Interviewer: The target is a DUF5063 domain-containing protein from Bacteroidota.

Target sequence: MQEEGTPVHNYVYSSALVEFVRAANAFCAFLEQLKDTEGRTFIVDSVKHLSTVYASIINTGETEPVLESPSEPAVTEQEWSELFQRIAMILGPYNDILRMVDEGEFDRSELVNHTISEDLADIYQELRDFTTIYSRGMEELMNDAAWELKEHFAEHWGAKLLRALQALHLLYVRGIDPGEKE

Starting minibinder: MEEEDRKELYKGASKLRELRSKVWKLFAYMGMGDFSPERVELAERIFEKAERELEELAEEYKDYPEVVEKVEKVMEKLEEAFEEYEEEVEEEE

This is the structural model for those sequences.
């Protein structure tokens, strides 16, 4: 006879959360392994990964935090910057989101500077910080990191994901290959 | 700790995370070595906005020493990096 787990145990090992963790790890691994990735391949694979991450996080259930303090970060400035720059190099001139969708920019520097590389690096930080804690197997920490991640999803990285996905979608449909120079 | 205080700590940490990301973006731009007037002006605007937002966050969370301490560390690193950048800009003129 199988014993019932605690509410925290049941949440962190729920099938929906485990599926999300798989999608998050795959997304992070995809970005961590960019080396000689062709620009067209990067666009196509990014669309697939972002779609999967978005759908899977929405399937996760709700929880409440049980500890007293925010989770510790894992992604460093160096790791963030290296990823940011690598994506910018792959996309070249197509990295600028405002160039693709600007229809009433308010002349704020924040809006002028939005890039696909920035959004993806920020999403990477959210997901890798979470998956690092999740991998440690301490259920209360895993629970609180998941709760925190979902709060951040609602507040900012969900919108960043959709913004980057829209830009990448347009590059995909238009047949853009950033690595081809004629 | 009361639930309301816990929620405020999480909100402060989240806001700082967003500001830290903008600071890291500025560091990446400054490290590219493009000293054109347009790029320098952009870096200055980003720096001033980030500094202002960090100051506002520290004031907003002044009753939460954990948040204030972390904000001050980010501010210190930002100011040190930007001072070094300004010296580099002057050397290229």
């Amino acid at each position: 006879m199988q014993e019932e787990g605690t509410p925290v145990h049941n949440y962190v090992y729920s099938s929906a959360l485990v599926e999300f963790v798989r999608a998050a790890n795959a997304f992070c691994a995809f970005l961590e392994q960019l080396k000689d990735t062709e620009g067209r391949t990067f666009i196509v694979d990014s669309v697939k990964h972002l779609s999967t991450v978005y759908a899977s996080i929405i399937n996760t259930g709700e929880t409440e935090p049980v500890l007293e303090s925010p989770s510790e970060p894992a992604v460093t400035e160096q790791e963030w910057s290296e990823l940011f720059q690598r994506i910018a190099m792959i996309l070249g001139p197509y990295n600028d989101i405002l160039r693709m969708v600007d229809e009433g920019e308010f002349d704020r520097s924040e809006l002028v500077n939005h890039t696909i590389s920035e959004d993806l690096a920020d999403i990477y930080q959210e997901l890798r910080d979470f998956t690092t804690i999740y991998s440690r197997g301490m259920e209360e920490l895993m629970n609180d990191a998941a709760w925190e991640l979902k709060e951040h999803f609602a507040e900012h990285w969900g919108a960043k994901l959709l913004r980057a996905l829209q830009a990448l979608h347009l590059l995909y449909v238009r047949g853009i290959d950033p690595g081809e120079k004629e | 700790m009361e639930e309301e205080d816990r929620k405020e700590l999480y909100k402060g940490a989240s806001k700082l995370r967003e500001l830290r990301s903008k600071v890291w973006k500025l560091f990446a731009y400054m490290g590219m070595g493009d000293f054109s007037p347009e790029r320098v002006e952009l870096a200055e605007r980003i720096f001033e906005k980030a500094e202002r937002e960090l100051e506002e966050l520290a004031e907003e969370y002044k009753d939460y020493p954990e948040v204030v301490e972390k904000v001050e560390k980010v501010m210190e690193k930002l100011e040190e990096a930007f001072e070094e950048y300004e010296e580099e800009v002057e050397e290229e003129e």

Designer: Every structure and binding outcome here is computed by a prediction model, not measured.

Interviewer: Would ordering E3L with F27R give me a better binder than the start?

Designer: Yes, a better one is predicted, and it becomes the baseline. Both edits sit in the binder's first helix. E3 has no lasting contact, whereas leucine rests on target P65. F27 lies against target E77, and arginine turns that into a salt bridge. Each suits its neighbour chemically, so either could explain the gain.

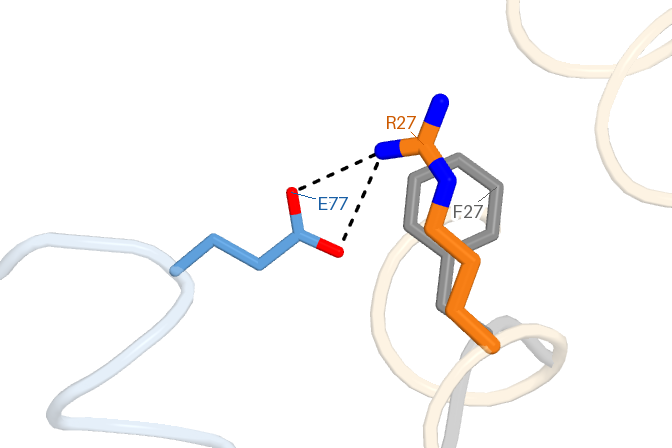
F27R beside target E77, with the old side chain gray, the new one orange and target residues blue. In every panel, a dashed line is a polar contact in that particular model; the text counts only contacts that most of the models share.

Interviewer: Are L3M and Y29F predicted to strengthen or weaken binding?

Designer: Neither; predicted binding stays about the same, and so does the baseline. Methionine touches target P65 as leucine does. Late in the first helix, Y29 meets target F84, while phenylalanine makes no stable contact, apparently at little cost.

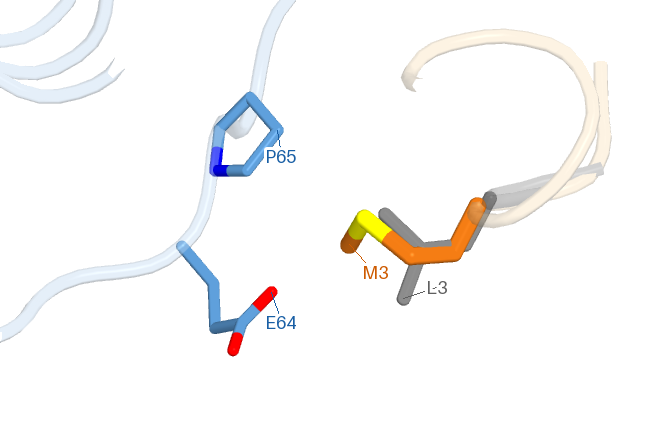
L3M with target E64 and P65.

Interviewer: Tighter or looser binding after Y10K and R17K?

Designer: Tighter, in the prediction, so this is the new baseline. On the first helix, K10 keeps tyrosine's hydrogen bonds to the backbone of target L67 and S69 and adds salt bridges to target D144 and E148. K17 retains arginine's bridges to target E126 and D129 but drops its hydrogen bond to H152. The added charge pairing at 10 is the likelier cause.

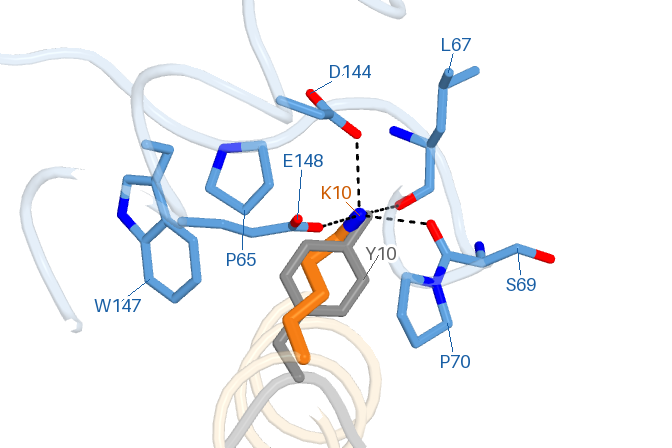
Y10K among target L67, S69, D144, W147 and E148.

Interviewer: Summarise the binding consequence of L9F with K25N.

Designer: Greatly reduced predicted binding, so the baseline stays. In the first helix, L9 only grazes target E68 and P70; phenylalanine settles on P70, while binder K10 loses contact there. Asparagine at 25, shorter and neutral, gives up lysine's salt bridge to target E118 and hydrogen bond to the N113 backbone. Either change could be costly.

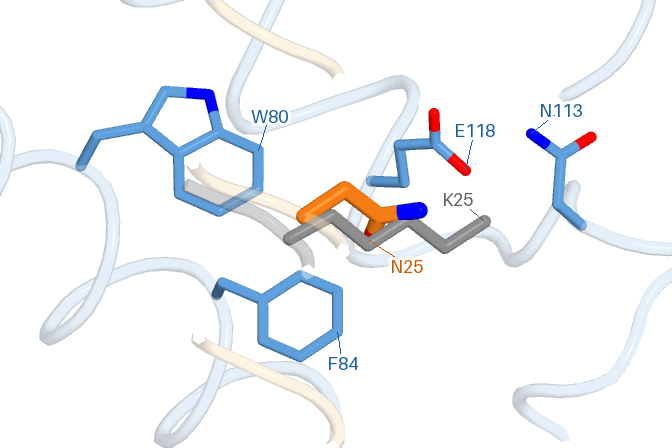
K25N near target W80, F84, N113 and E118.

Interviewer: What's the likely effect of L3H and R6W?

Designer: No real change is expected, and neither is kept. Histidine still meets target P65. A turn along the helix, tryptophan lies against the target's V66 to E68 loop as arginine does, though without arginine's contact and backbone hydrogen bond at P65. Broad contact with this loop may be enough.

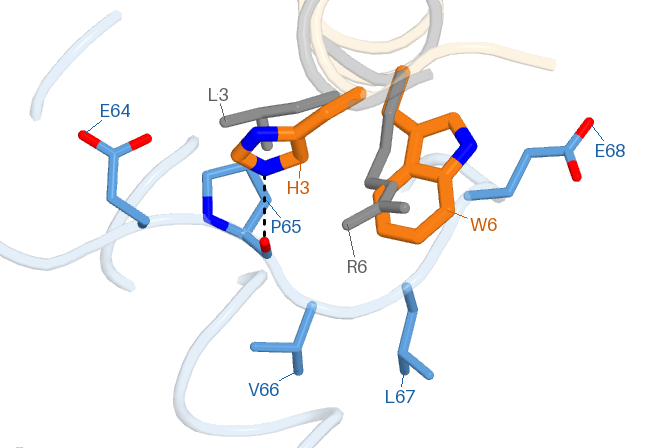
R6W and L3H along target residues E64 to E68.

Interviewer: What happens when the binder carries K10L and A13V?

Designer: Modelled binding deteriorates, so the baseline holds. Leucine still touches target P70 and W147, but cannot form lysine's salt bridges or backbone hydrogen bonds. One turn on, valine loses alanine's contact with target P70. Position 10 appears to need a polar tip, though valine may share the blame.

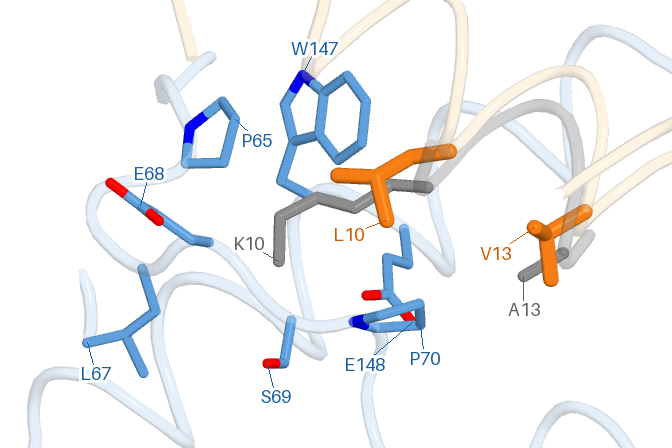
K10L and A13V near target P70, W147 and E148.

Interviewer: Would ordering R6K with A28L improve on the baseline?

Designer: No, a far worse binder is predicted, and both are dropped. Lysine touches target E68 and hydrogen-bonds to the V66 backbone, covering less of the loop than arginine. Late in the first helix, leucine meets target F84 just as alanine does. Thinner loop contact or crowding at 28 might matter, but the contacts hardly explain so large a loss.

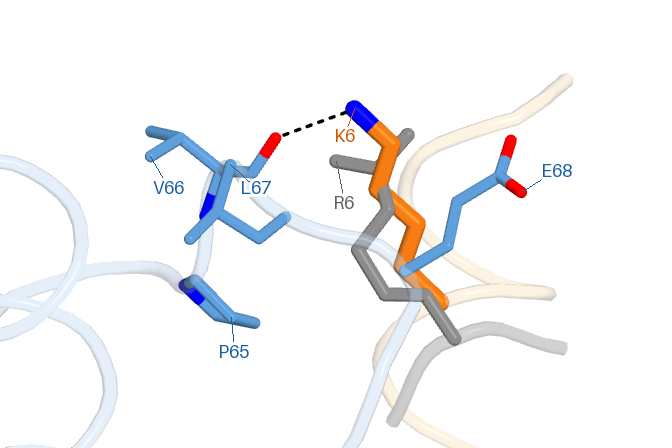
R6K beside target P65, V66, L67 and E68.

Interviewer: Should M1R and R45M strengthen or weaken binding?

Designer: Neither, by the prediction, so the baseline is unchanged. At the binder's N-terminus, arginine trades methionine's backbone hydrogen bond to target E68 for a salt bridge. In the second helix, R45 only brushes target E110 and L111, while methionine rests on L111. Binder R6 loses some loop contact, perhaps offsetting these additions.

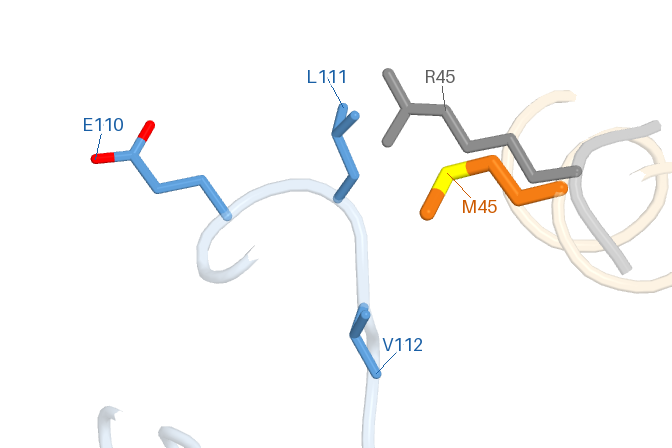
R45M near target E110, L111 and V112.

Interviewer: Tighter or looser after S14F and E18Q?

Designer: Neither, really; computed binding is level, and the baseline stands. Midway along the first helix, phenylalanine loses serine's hydrogen bond to target H152 but touches both H152 and H156. Glutamine replaces glutamate's salt bridge to target K160 with a hydrogen bond to H156. The exchanges may roughly cancel.

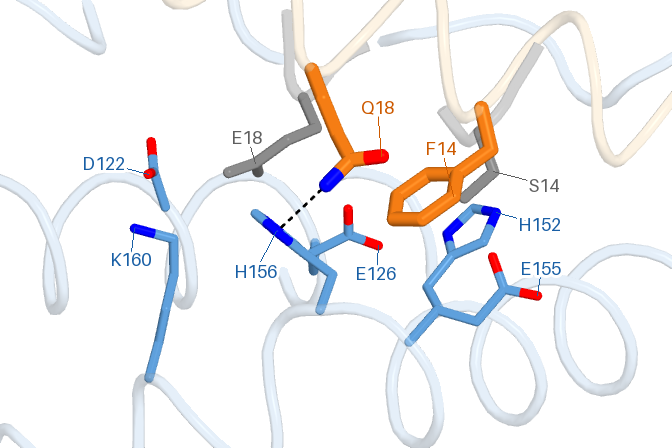
S14F and E18Q near target H152, H156 and K160.

Interviewer: Summarise the consequence of K10Y with R27H.

Designer: Reduced binding is predicted, so K10 and R27 stay. Tyrosine keeps the hydrogen bonds to the target loop, but the salt bridges to target D144 and E148 go. Histidine, mostly neutral, offers target E77 a hydrogen bond in place of arginine's bridge. Both remove positive charge facing acids, which plausibly explains the decline.

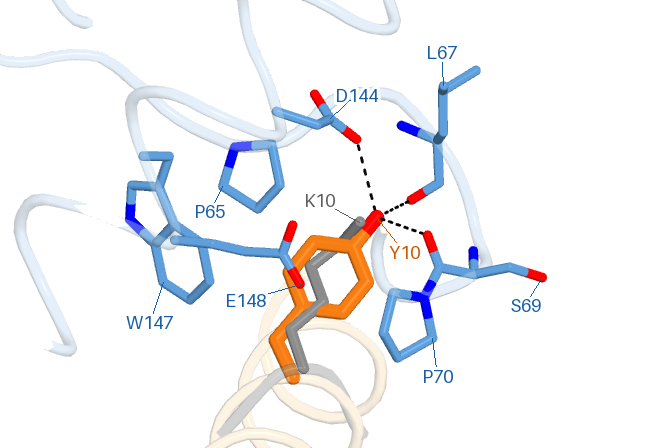
K10Y among target L67, S69, D144, W147 and E148.

Interviewer: What's the likely effect of M1I and K7N?

Designer: A predicted loss in binding, leaving the baseline in place. Isoleucine touches target E68 without M1's backbone hydrogen bond. Early in the first helix, K7 bridges to target E64 and lies against P65 and W147; asparagine keeps only W147. Binder L3 also leaves target P65, suggesting a looser hold on that loop.

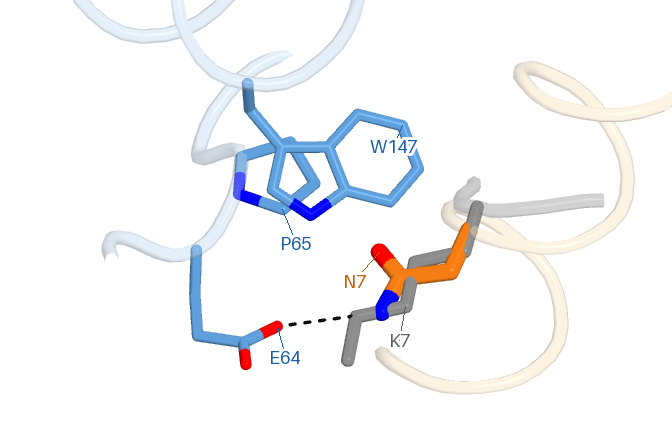
K7N with target E64, P65 and W147.

Interviewer: What happens to binding with E18D and K25R?

Designer: It is predicted to improve, and both join the baseline. Arginine preserves lysine's links to target N113 and E118 and also lies against F84, as its flat charged group is suited to do. Aspartate keeps glutamate's contacts with target H156 and K160, despite approaching the like-charged D122. Binder S21 gains contacts with target W80 and D122, and binder K22 bridges to target E118, so the benefit may be spread out.

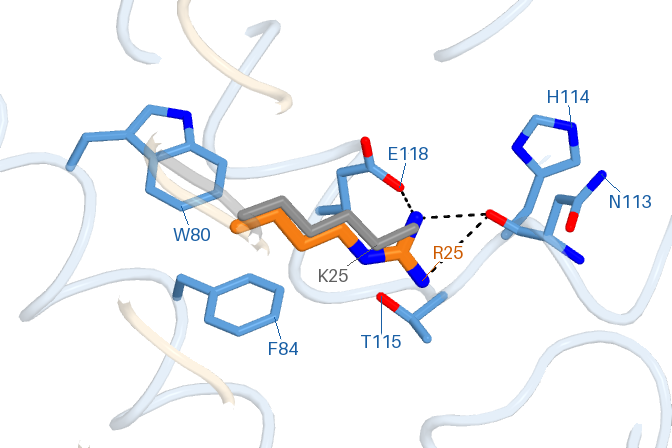
K25R near target W80, F84, N113 and E118.

Interviewer: Would ordering S21M with R39N give me a better binder?

Designer: No, a worse one is predicted, so neither carries forward. In the first helix, methionine touches target D122 and Q125 but loses serine's hydrogen bond to D122 and contact with W80. In the second, asparagine forfeits arginine's salt bridge to target D96. Either lost polar link could matter.

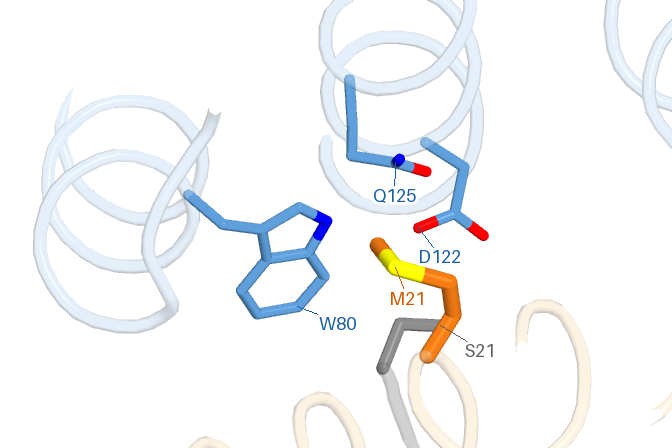
S21M with target W80, D122 and Q125.

Interviewer: Are K7L and S14K predicted to strengthen or weaken binding?

Designer: To weaken it greatly, so the baseline remains. Leucine keeps contact with target P65 and W147 but cannot pair with E64. Serine at 14 touches only target H152, whereas lysine also reaches W147, E148 and E151, hydrogen-bonding to the E148 backbone. Binder L3, S21 and K22 all lose contacts, hinting that the helix sits less well.

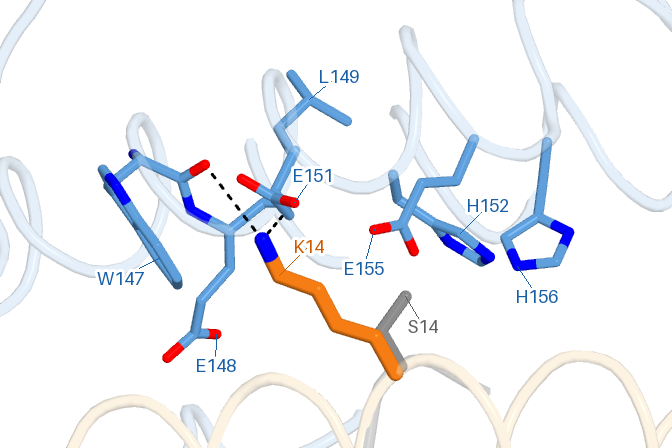
S14K among target W147, E148, E151 and H152.

Interviewer: Tighter or looser after M1N and S21M?

Designer: Looser, as modelled, and both are set aside. Asparagine loses methionine's hold on target E68. M21 touches target W80 this time, along with D122 and Q125, yet again lacks serine's hydrogen bond. Binder K22 also loses its bridge to target E118 in both S21M trials, which suggests a small polar residue fits 21 better.

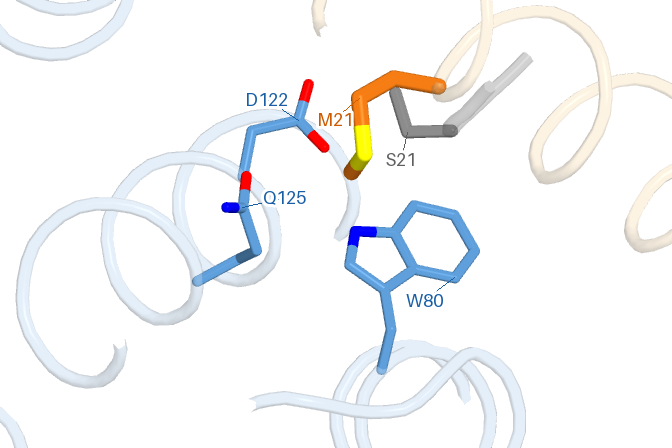
S21M beside target W80, D122 and Q125.

Interviewer: Summarise the consequence of A13E with R25E.

Designer: Reduced predicted binding, so the baseline is retained. Glutamate at 13 touches target P70, like alanine. At 25, glutamate meets target W80 and F84, but arginine's hydrogen bond to N113 disappears, and the bridge to E118 becomes a meeting of negative charges. That repulsion is the likelier culprit.

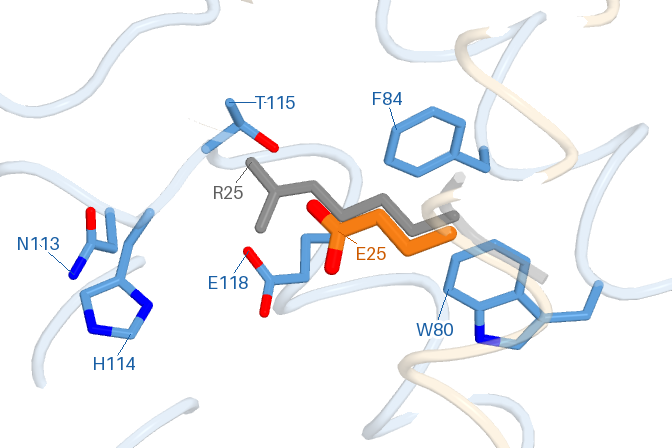
R25E near target W80, F84, N113 and E118.

Interviewer: What's the likely effect of M1P and R25K?

Designer: A loss in binding is expected, so M1 and R25 remain. Proline gives up the contact with target E68. Lysine keeps the links to target N113 and E118 but misses F84, and binder K22 loses its salt bridge. This fits arginine offering more than charge, though the proline could also contribute.

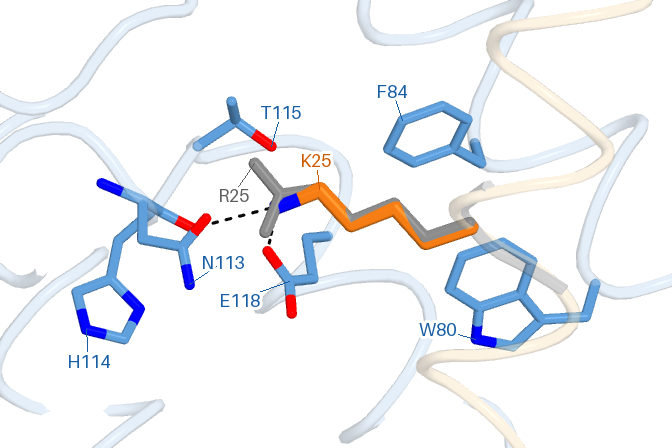
R25K near target F84, N113 and E118.

Interviewer: What happens when the binder carries K7E and R25E?

Designer: Predicted binding deteriorates, and the baseline stays. E7 still touches target P65 and W147 but loses lysine's bridge to E64. E25 again puts negative charge beside target E118 and loses the N113 hydrogen bond. A new bridge from binder K22 to target D122 apparently cannot compensate.

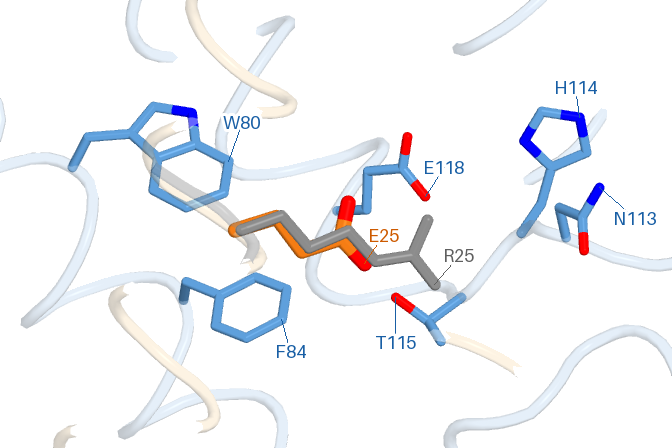
R25E with target F84, N113 and E118.

Interviewer: Which design comes out best overall?

Designer: The one carrying E3L, Y10K, R17K, E18D, K25R and F27R. It is predicted to bind far better than the start, with a confidently modelled interface.

Final sequence: MELEDRKELKKGASKLKDLRSKVWRLRAYMGMGDFSPERVELAERIFEKAERELEELAEEYKDYPEVVEKVEKVMEKLEEAFEEYEEEVEEEE

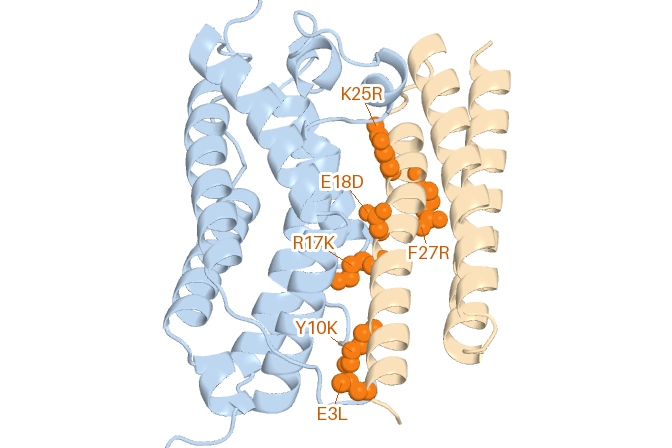
The final complex, with the target pale blue, the binder pale orange and side chains that differ from the start as orange spheres.

Interviewer: What does this target want from a binder?

Designer: The predictions favor a helix that presents long, positive side chains to the target's acids. Binder K7 pairs with target E64, K10 with D144 and E148, K17 with E126 and D129, R25 with E118, and R27 with E77. K10 and R25 also hydrogen-bond to the target's backbone and lie against its aromatic rings. From the second helix, binder R39 reaches target D96.

Between those charges, the favored designs place leucine at 3 on target P65, a large side chain at 6 along the adjoining loop, and serine at 21 by target D122. Alanines at 13 and 28 meet target P70 and F84. Binder W24, never varied, lies against target T76, E77, W80 and Q125. Position 3 also tolerates methionine or histidine.

The predictions argue against removing or reversing the positive charge at 7, 10 or 25, and against methionine at 21. Extra contacts alone do not ensure a predicted gain. Since every trial pairs two edits, these preferences for individual positions remain inferences.